Substitutions in a minibinder against an HxlR family regulator

The target is a bacterial DNA-binding transcriptional regulator of the HxlR family.

Target sequence: MAKDIRSRIEIEQINCEKELTLALIGGKWKLIILWHLGIEGTQRFSELKKLIPHITQKILTNQLRELEEDQLVERTVYPVVPPKVEYKLTEYGQSLTPILRMMYDWGKNYGEQVLGKVPGENQPADNVTDEDDSESA

Starting binder sequence: SNFDYSGFTQEDRMMLAMNDAIDGMLKNPDFQKEYKKLRRNGASKKELDAVMMKYFKQALKKALLAQ

The two are predicted to dock like this:
Amino acid sequence: MAKDIRSRIEIEQINCEKELTLALIGGKWKLIILWHLGIEGTQRFSELKKLIPHITQKILTNQLRELEEDQLVERTVYPVVPPKVEYKLTEYGQSLTPILRMMYDWGKNYGEQVLGKVPGENQPADNVTDEDDSESA
Amino acid sequence: SNFDYSGFTQEDRMMLAMNDAIDGMLKNPDFQKEYKKLRRNGASKKELDAVMMKYFKQALKKALLAQ
């Protein structure tokens, strides 16, 4: 039943397919995971973790679980010793790949043409990283 | 506070920025308030799309500049 997808995603008052799509792929790591599975194909957990720098095991596990619950990723456990676990895109997940490519192309062009070369009118703030440089003690 | 972008390809960085933009827009209280008000008032799909694009562009600019 599709209730598992809806229970994790609050689709209250979502009346448009765009809002549903954004809710399904929202989250810091969702697009990069979907992108690598779409390009690289079926991956073991450790292989996918290696493809995505700095992702923790806890984060990747949680993201893959959510993607599986949303029926975008398929997890397969092979009954061998030691057990082999693989992840791949479902047919629905694979249908996102051309969309992700279009998003990449658009975002790259937008960043290069509009943000990186905006002359003078609303100049970016200073280039300093002004997050808390009172960093950990 | 600062995310470490070392080791990511250009494509990976764009995917991260797109996710950050989507998440930032959806969680933005100003977006939520403005969008909900427009829907309640029967705004057209074009008007709703314009508000969504406005806040998405704002969030994407922030995400790209953080890289």

All structures and binding outcomes described here are computed predictions, not measurements.

The first candidate makes Phe3Ile/Asp4Glu/Leu16Ala in the starting binder, where Phe3 rests on target Lys28 and Trp29, Asp4 on His54, and Leu16 on Trp29 and Ile32. Computed binding goes down sharply, and no reliable complex is modelled. Shrinking both hydrophobic side chains around target Trp29 may undermine that patch.

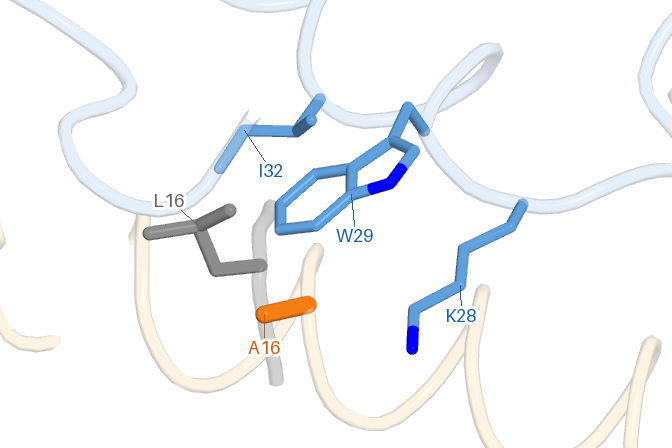
Leu16Ala, with the old side chain in gray, the new one in orange and target Lys28, Trp29 and Ile32 in blue. Dashes in these pictures mark polar contacts in a single prediction; the text goes by what most predictions agree on, which may be fewer bonds.

Gln10Arg/Leu16Glu/Met52Leu also begins from the starting design. Binder Gln10 grazes target Tyr104 and Lys108, Leu16 covers Trp29 and Ile32, and Met52 meets Leu22. The set is predicted to be severely damaging, leaving the binder's placement uncertain. A plausible cause is the cost of putting a carboxylate against the nonpolar surface that leucine covered.

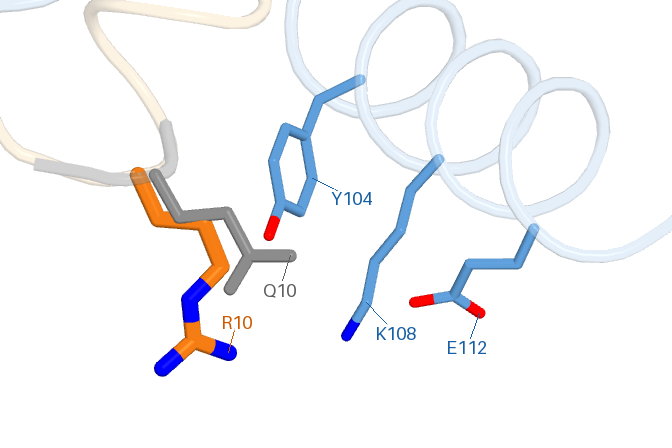
Gln10Arg, overlaid on the earlier pose, near target Tyr104, Lys108 and Glu112.

Phe8Tyr/Asp49Glu alters a loop residue lying against target Trp29, Ile32, Ile52, Pro53 and His54, and a third-helix residue paired with target Lys18. The pair is predicted to be tolerated, without a gain, and is not kept. Tyr8 leaves target Trp29 but hydrogen bonds to the Pro53 backbone, while Glu49 preserves the salt bridge. Retaining both the ring and the charge probably explains the even result.

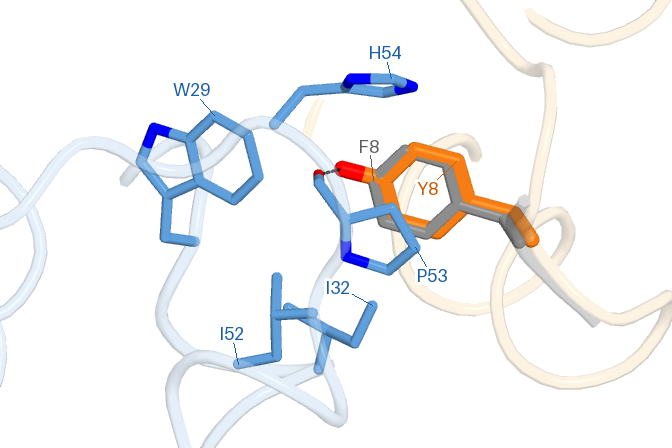
Phe8Tyr among target Trp29, Ile32, Ile52, Pro53 and His54.

Phe3Val/Ser6Thr/Leu16Val changes two binder residues that touch target Trp29, along with the loop serine that hydrogen bonds to target His54. These substitutions are expected to hurt. Val3 keeps Trp29 but loses target Lys28, Thr6 retains only the backbone hydrogen bond, and Val16 scarcely reaches target Trp29 and Ile32. Valine appears too short to fill these sites.

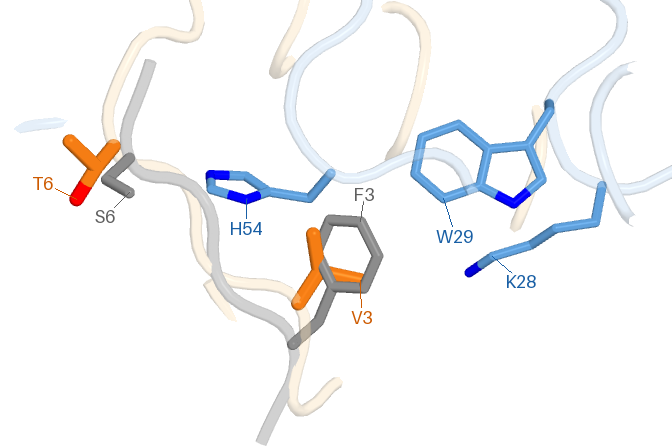
Phe3Val and Ser6Thr beside target Lys28, Trp29 and His54.

Phe8Tyr/Glu11Arg/Asn19Arg combines the loop tyrosine with two first-helix substitutions. Binder Glu11 lies against target Trp35 and Tyr104, and Asn19 hydrogen bonds to the target backbone at Ile25, Gly27, Lys30 and Leu31. Computed binding goes down, and no dependable pose emerges. Since Tyr8 was tolerated earlier, suspicion falls on the arginines, particularly Arg19, which seems ill suited to a site fitted by a compact amide.

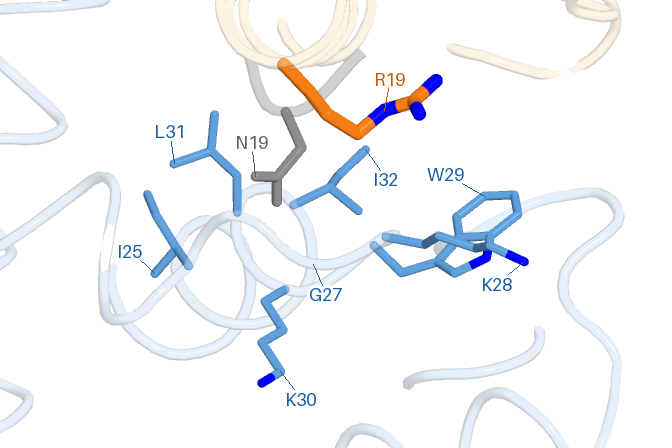
Asn19Arg with target Ile25 and the stretch from Gly27 to Ile32.

Met52Ser/Leu60Val falls in the binder's third helix, where Met52 contacts target Leu22 and Leu60 contacts target Trp106 and Tyr110. Computed binding is essentially unchanged, so the starting design remains the running best. Ser52 hydrogen bonds to target Lys18, and Val60 keeps both aromatic partners. Binder Lys57 also reaches Trp106, perhaps helping to offset the smaller side chains.

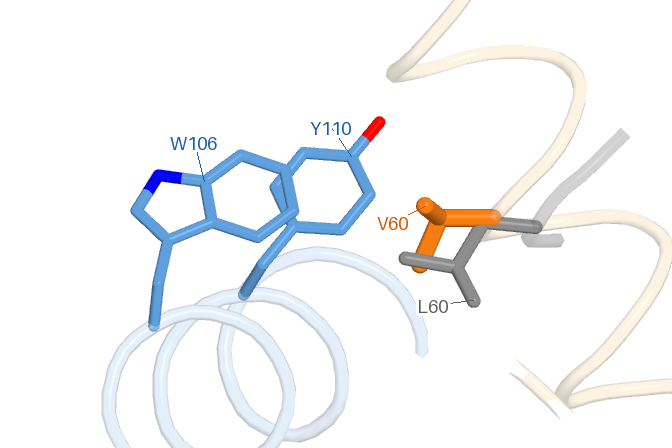
Leu60Val against target Trp106 and Tyr110.

In Asp12Gln/Leu26Tyr, the outgoing aspartate touches target Ile32 and hydrogen bonds to His36, while the leucine rests on target Leu22. The pair is predicted to be advantageous and becomes the running best. Gln12 keeps those contacts and adds a hydrogen bond to the target Leu51 backbone, and Tyr26 stays on Leu22. Glutamine's longer reach and ability to donate hydrogen bonds may contribute, although neither substitution is tested alone.

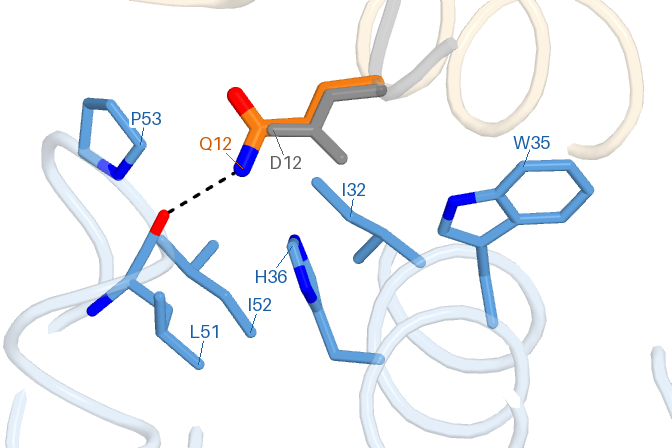
Asp12Gln near target Ile32, Trp35, His36 and Leu51.

Phe3Thr/Asp4Glu, made on this new background, replaces loop residues that contact target Lys28 and Trp29, and His54, respectively. Computed binding falls steeply. Thr3 only brushes His54, and Glu4 forms a salt bridge with Lys28 while binder Asp20 loses its own. The loop seems to rearrange without its phenyl ring, and the new charge pair apparently cannot compensate.

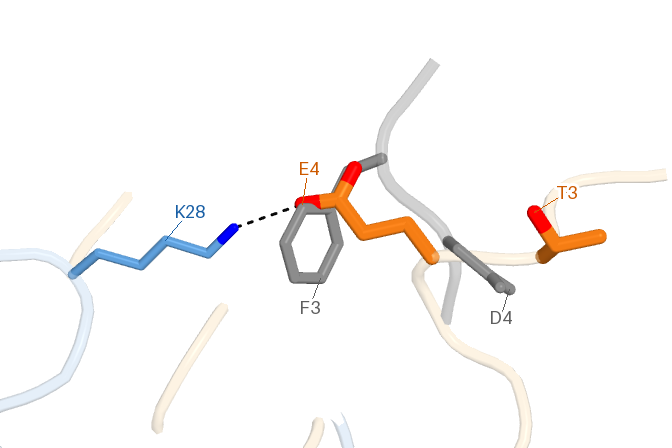
Phe3Thr and Asp4Glu near target Lys28, with the old binder overlaid on the new pose.

The candidate Ser6Phe/Leu60Met/Leu64Tyr changes both ends of the binder. Ser6 hydrogen bonds to target His54, Leu60 sits on Trp106 and Tyr110, and Leu64 touches Leu115 and Pro119, with a backbone hydrogen bond to Lys117. The combination is expected to hurt badly and yields no trustworthy pose. A bulky ring in place of the small polar serine could disturb the loop, but the cause is unresolved.

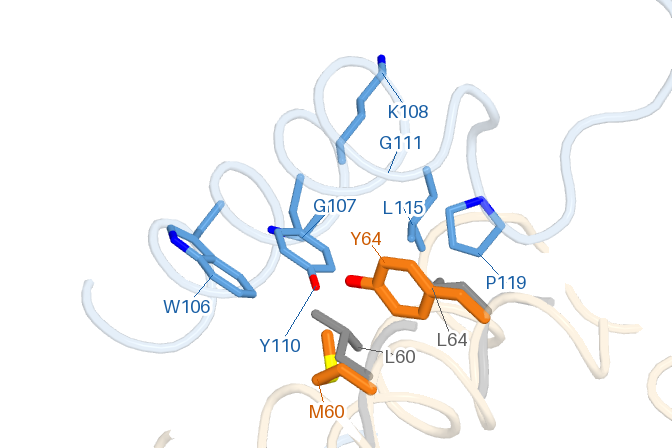
Leu64Tyr and Leu60Met with target Trp106, Tyr110, Leu115 and Pro119.

Met18Phe/Ile22Trp/Gln67Met introduces two rings into the first helix. Binder Met18 touches target Met103, Ile22 touches target Leu22 and Ile25, and the terminal Gln67 makes only glancing contacts. The predicted effect is strongly damaging. Phe18 spreads across target Met103, Trp106 and Gly107, but Trp22 loses Ile25 and Met67 has no lasting partner. Tryptophan may be too large for its site, masking any value in the wider reach of Phe18.

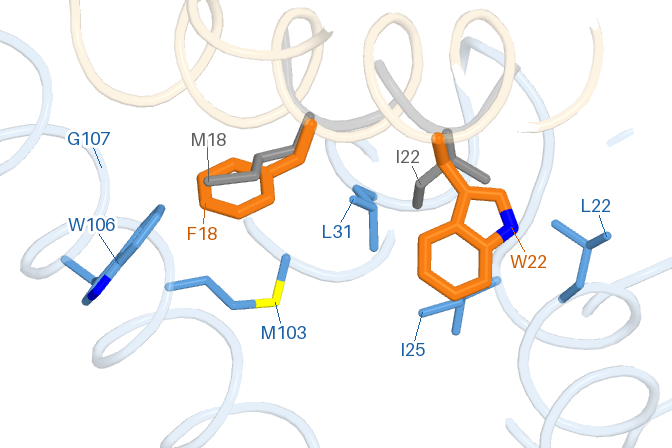
Met18Phe and Ile22Trp facing target Leu22, Ile25, Met103 and Trp106.

Gln10Pro/Gln12Glu/Asn19Ser replaces three binder amides: the lightly engaged Gln10, Gln12 at target His36 and Leu51, and Asn19 at the target backbone of Ile25, Gly27 and Leu31. Computed binding declines. Glu12 loses the Leu51 hydrogen bond, and Ser19 bonds to Gly27 and Lys28 but no longer reaches Ile25 or Leu31. Both losses could matter, since a carboxylate cannot donate a hydrogen bond and serine spans less distance than asparagine.

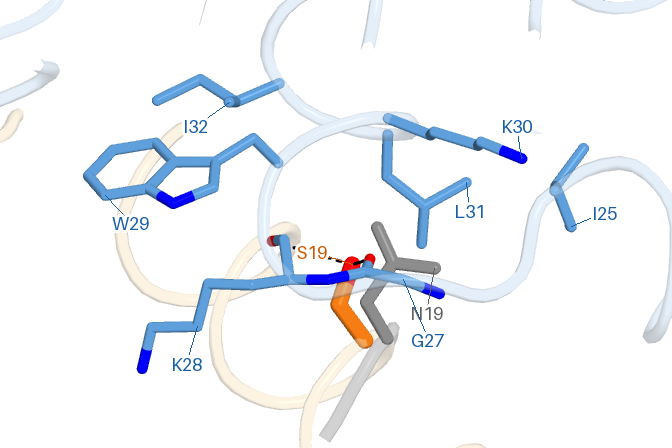
Asn19Ser beside target Ile25, Gly27, Lys28 and Leu31.

Asp20Asn/Leu48Gln/Leu64Tyr affects the binder's salt bridge to target Lys28, a position with no steady partner, and the leucine on target Leu115 and Pro119. This candidate is predicted to be damaging. Asn20 hardly meets Lys28 and Gln48 just reaches target Asn15, while Tyr64 hydrogen bonds to the target Gly107 backbone. Loss of the charge pair, along with contacts from binder Ser6, Gln12 and Leu16, probably outweighs that addition.

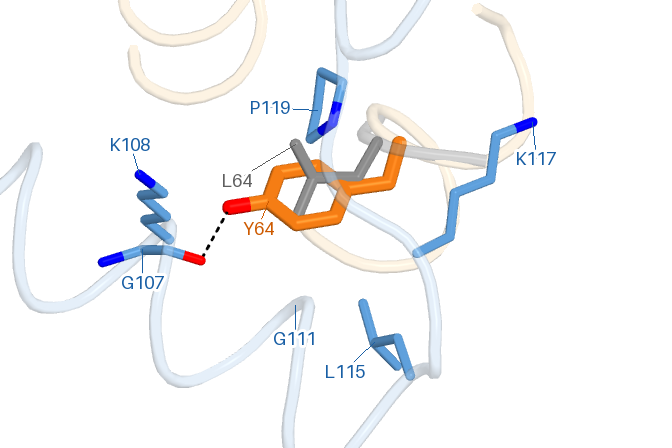
Leu64Tyr near target Gly107, Gly111, Leu115 and Pro119.

With Phe3Ile/Glu11Arg/Tyr35Phe, the binder changes its ring on target Lys28 and Trp29, its glutamate on target Trp35 and Tyr104, and its tyrosine hydrogen bonded to target Glu19. A large drop in computed binding follows. Ile3 and Arg11 keep the same partners, Phe35 touches Glu19 without the hydrogen bond, and binder Ser6 loses a bond to target His54. These modest shifts do not fully explain the size of the drop.

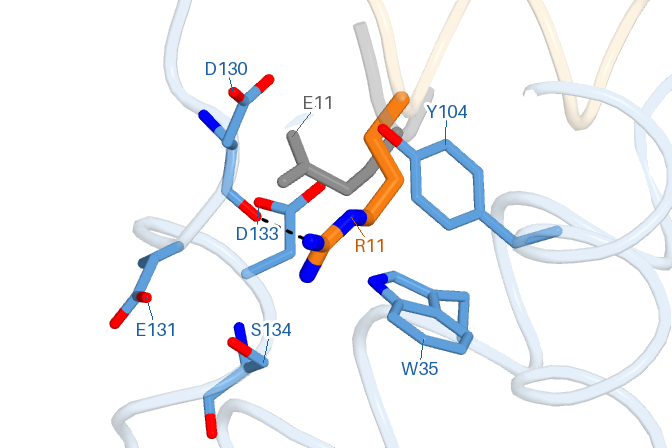
Glu11Arg with target Trp35, Tyr104, Asp130 and Glu131.

Gln12Trp/Leu16Tyr/Lys57Tyr places aromatics where Gln12 bonds to target His36 and Leu51, Leu16 meets target Lys28 and Trp29, and Lys57 meets target Tyr110. The trio is expected to hurt greatly, and the binder cannot be placed with confidence. Crowding at binder positions 12 and 16, together with removal of the glutamine amide, is a reasonable guess.

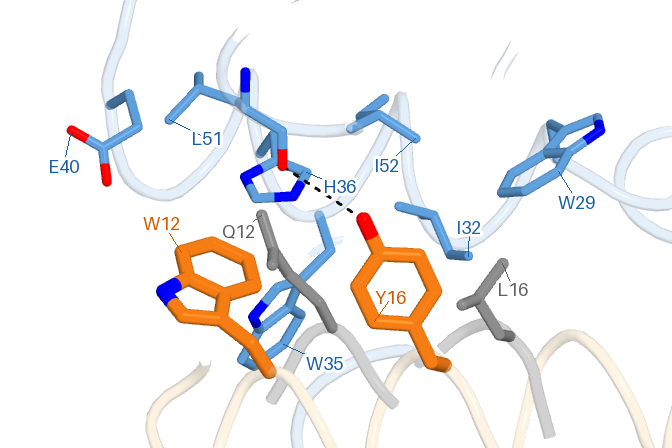
Gln12Trp and Leu16Tyr among target Trp29, Ile32, His36 and Leu51.

Met15Phe/Met18Phe/Ala21Gly lies wholly in the first helix. Binder Met15 contacts target Leu31, Ile32, Trp35 and Tyr104, Met18 contacts Met103, and Ala21 has no stable partner. Computed binding goes up, and all three substitutions are carried forward. Phe15 adds target Leu100, Phe18 adds target Trp106 and Gly107, and Gly21 remains unengaged. The rigid rings likely fill this hydrophobic surface better than methionine does. Phe18 also appeared in a losing candidate, so its companions evidently matter.

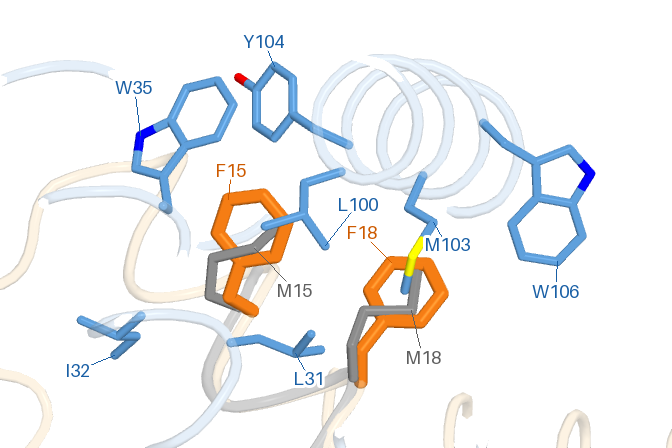
Met15Phe and Met18Phe against target Leu31, Trp35, Leu100, Met103 and Trp106.

Phe3Trp/Phe8Tyr/Gln12Ala is applied to the updated running best, in which Phe3 lies on target Lys28 and Trp29, Phe8 lies on Trp29, Pro53 and His54, and Gln12 bonds to His36 and Leu51. It is predicted to be highly damaging. Trp3 keeps its partners and Tyr8 leaves Trp29 while bonding to the His54 backbone, but Ala12 retains only target Ile32. The missing glutamine hydrogen bonds, and packing lost by binder Leu16, plausibly contribute.

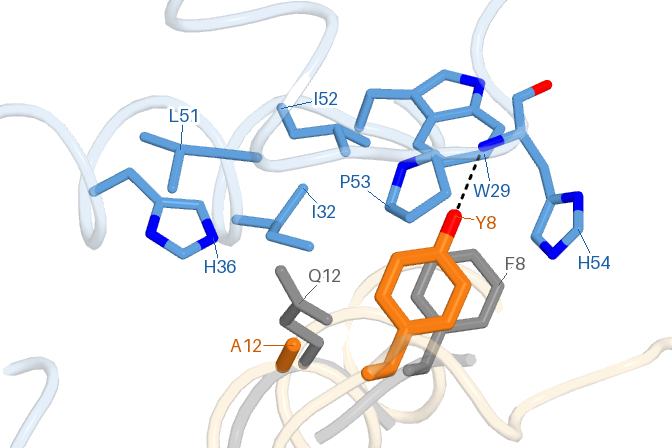
Phe8Tyr and Gln12Ala near target Ile32, His36, Leu51 and His54.

In Arg13Lys/Phe18His/Gln67Lys, the original Arg13 touches target Pro119 and Gly120, Phe18 covers target Met103, Trp106 and Gly107, and Gln67 is only loosely involved. Computed binding goes far down, with no credible pose. Histidine is smaller and more polar than phenylalanine and may suit that nonpolar site poorly, though the lysines cannot be ruled out.

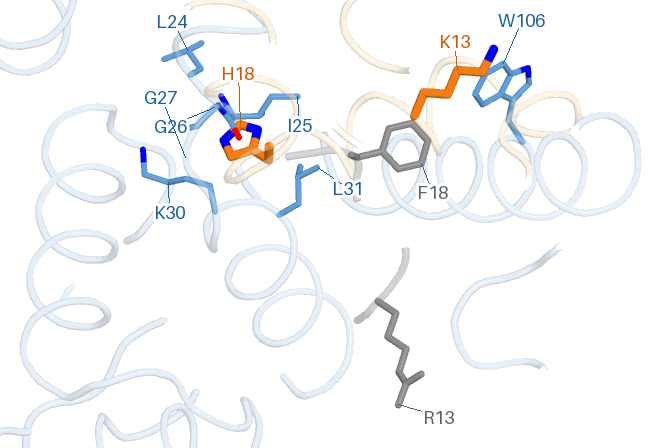
Phe18His and Arg13Lys, overlaid on the earlier pose, with target Leu24, Ile25, Leu31 and Trp106.

Gln10Pro/Ile22Phe/Lys46Glu changes a glutamine that skims target Tyr104 and Pro119, the isoleucine on target Leu22 and Ile25, and a lysine without steady contacts. The set is expected to help and becomes the running best. Binder Phe22 now lies against target Thr21, Leu24 and Ile25, whereas Pro10 and Glu46 make little or no contact. Binder Lys57 also engages target Trp106 and Tyr110, although Phe15, Leu16 and Asn19 give up some contacts. A phenyl ring may fit where tryptophan did not, but its contribution is not isolated.

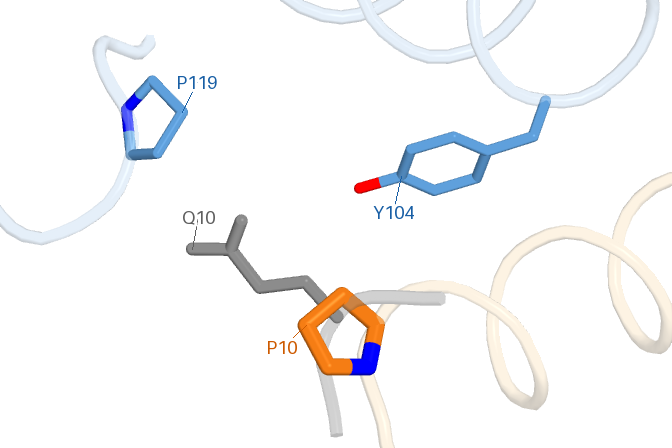
Gln10Pro near target Tyr104 and Pro119.

Phe3Tyr/Leu60Phe/Leu65Pro alters the binder residues on target Lys28 and Trp29, on Trp106 and Tyr110, and on Leu115, respectively. Computed binding drops markedly. Phe60 adds target Gly107, but Tyr3 and Pro65 both disengage, and binder Lys57 loses its backbone hydrogen bond to Tyr110. The added hydroxyl may displace the loop, and proline probably disturbs the end of the third helix.

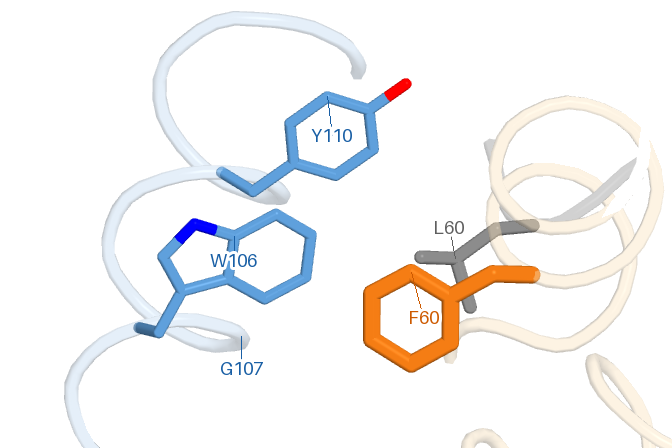
Leu60Phe against target Trp106, Gly107 and Tyr110.

The best design overall carries Gln10Pro/Asp12Gln/Met15Phe/Met18Phe/Ala21Gly/Ile22Phe/Leu26Tyr/Lys46Glu. Its interface is modelled with confidence, and its computed binding is far above that of the starting design.

Final binder sequence: SNFDYSGFTPEQRMFLAFNDGFDGMYKNPDFQKEYKKLRRNGASKEELDAVMMKYFKQALKKALLAQ

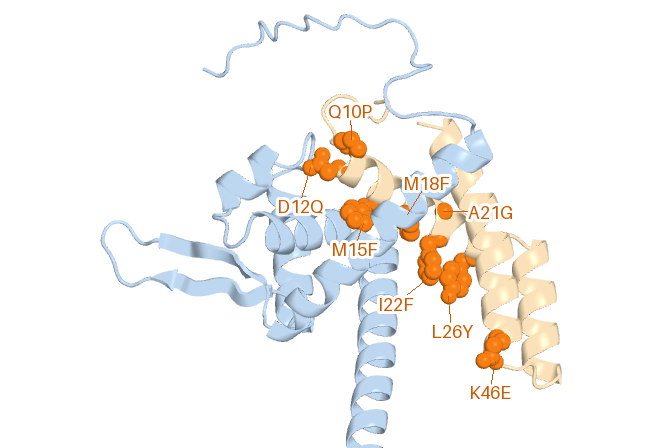
The final complex, with the target in pale blue, the binder in pale orange and side chains that differ from the start as orange spheres.

The predictions favor a first helix that presents phenylalanine at binder positions 15, 18 and 22 to the hydrophobic surface formed by target Leu24, Ile25, Leu31, Trp35, Leu100, Met103 and Trp106. Beside these rings they favor neutral amides that reach the target backbone: Gln12, bonding to Leu51 as well as His36, and Asn19, bonding near Gly27. Binder Phe3 and Leu16 are best retained around target Lys28, Trp29 and Ile32, since every candidate changing either loses computed binding. Position 8 accepts phenylalanine or tyrosine against target Pro53 and His54. In the third helix, binder Met53, Phe56, Lys57, Leu60, Lys61 and Leu65 cover target Trp106, Tyr110 and Leu115 with nonpolar groups and long lysine chains, and valine is tolerated at position 60 in the starting background.

The predictions argue against tryptophan at binder position 22, histidine at 18, arginine at 11, proline at 65, neutralizing Asp20, and replacing Ser6 or the amides at 12 and 19. Because every candidate combines substitutions, each of these preferences is inferred from groups of changes.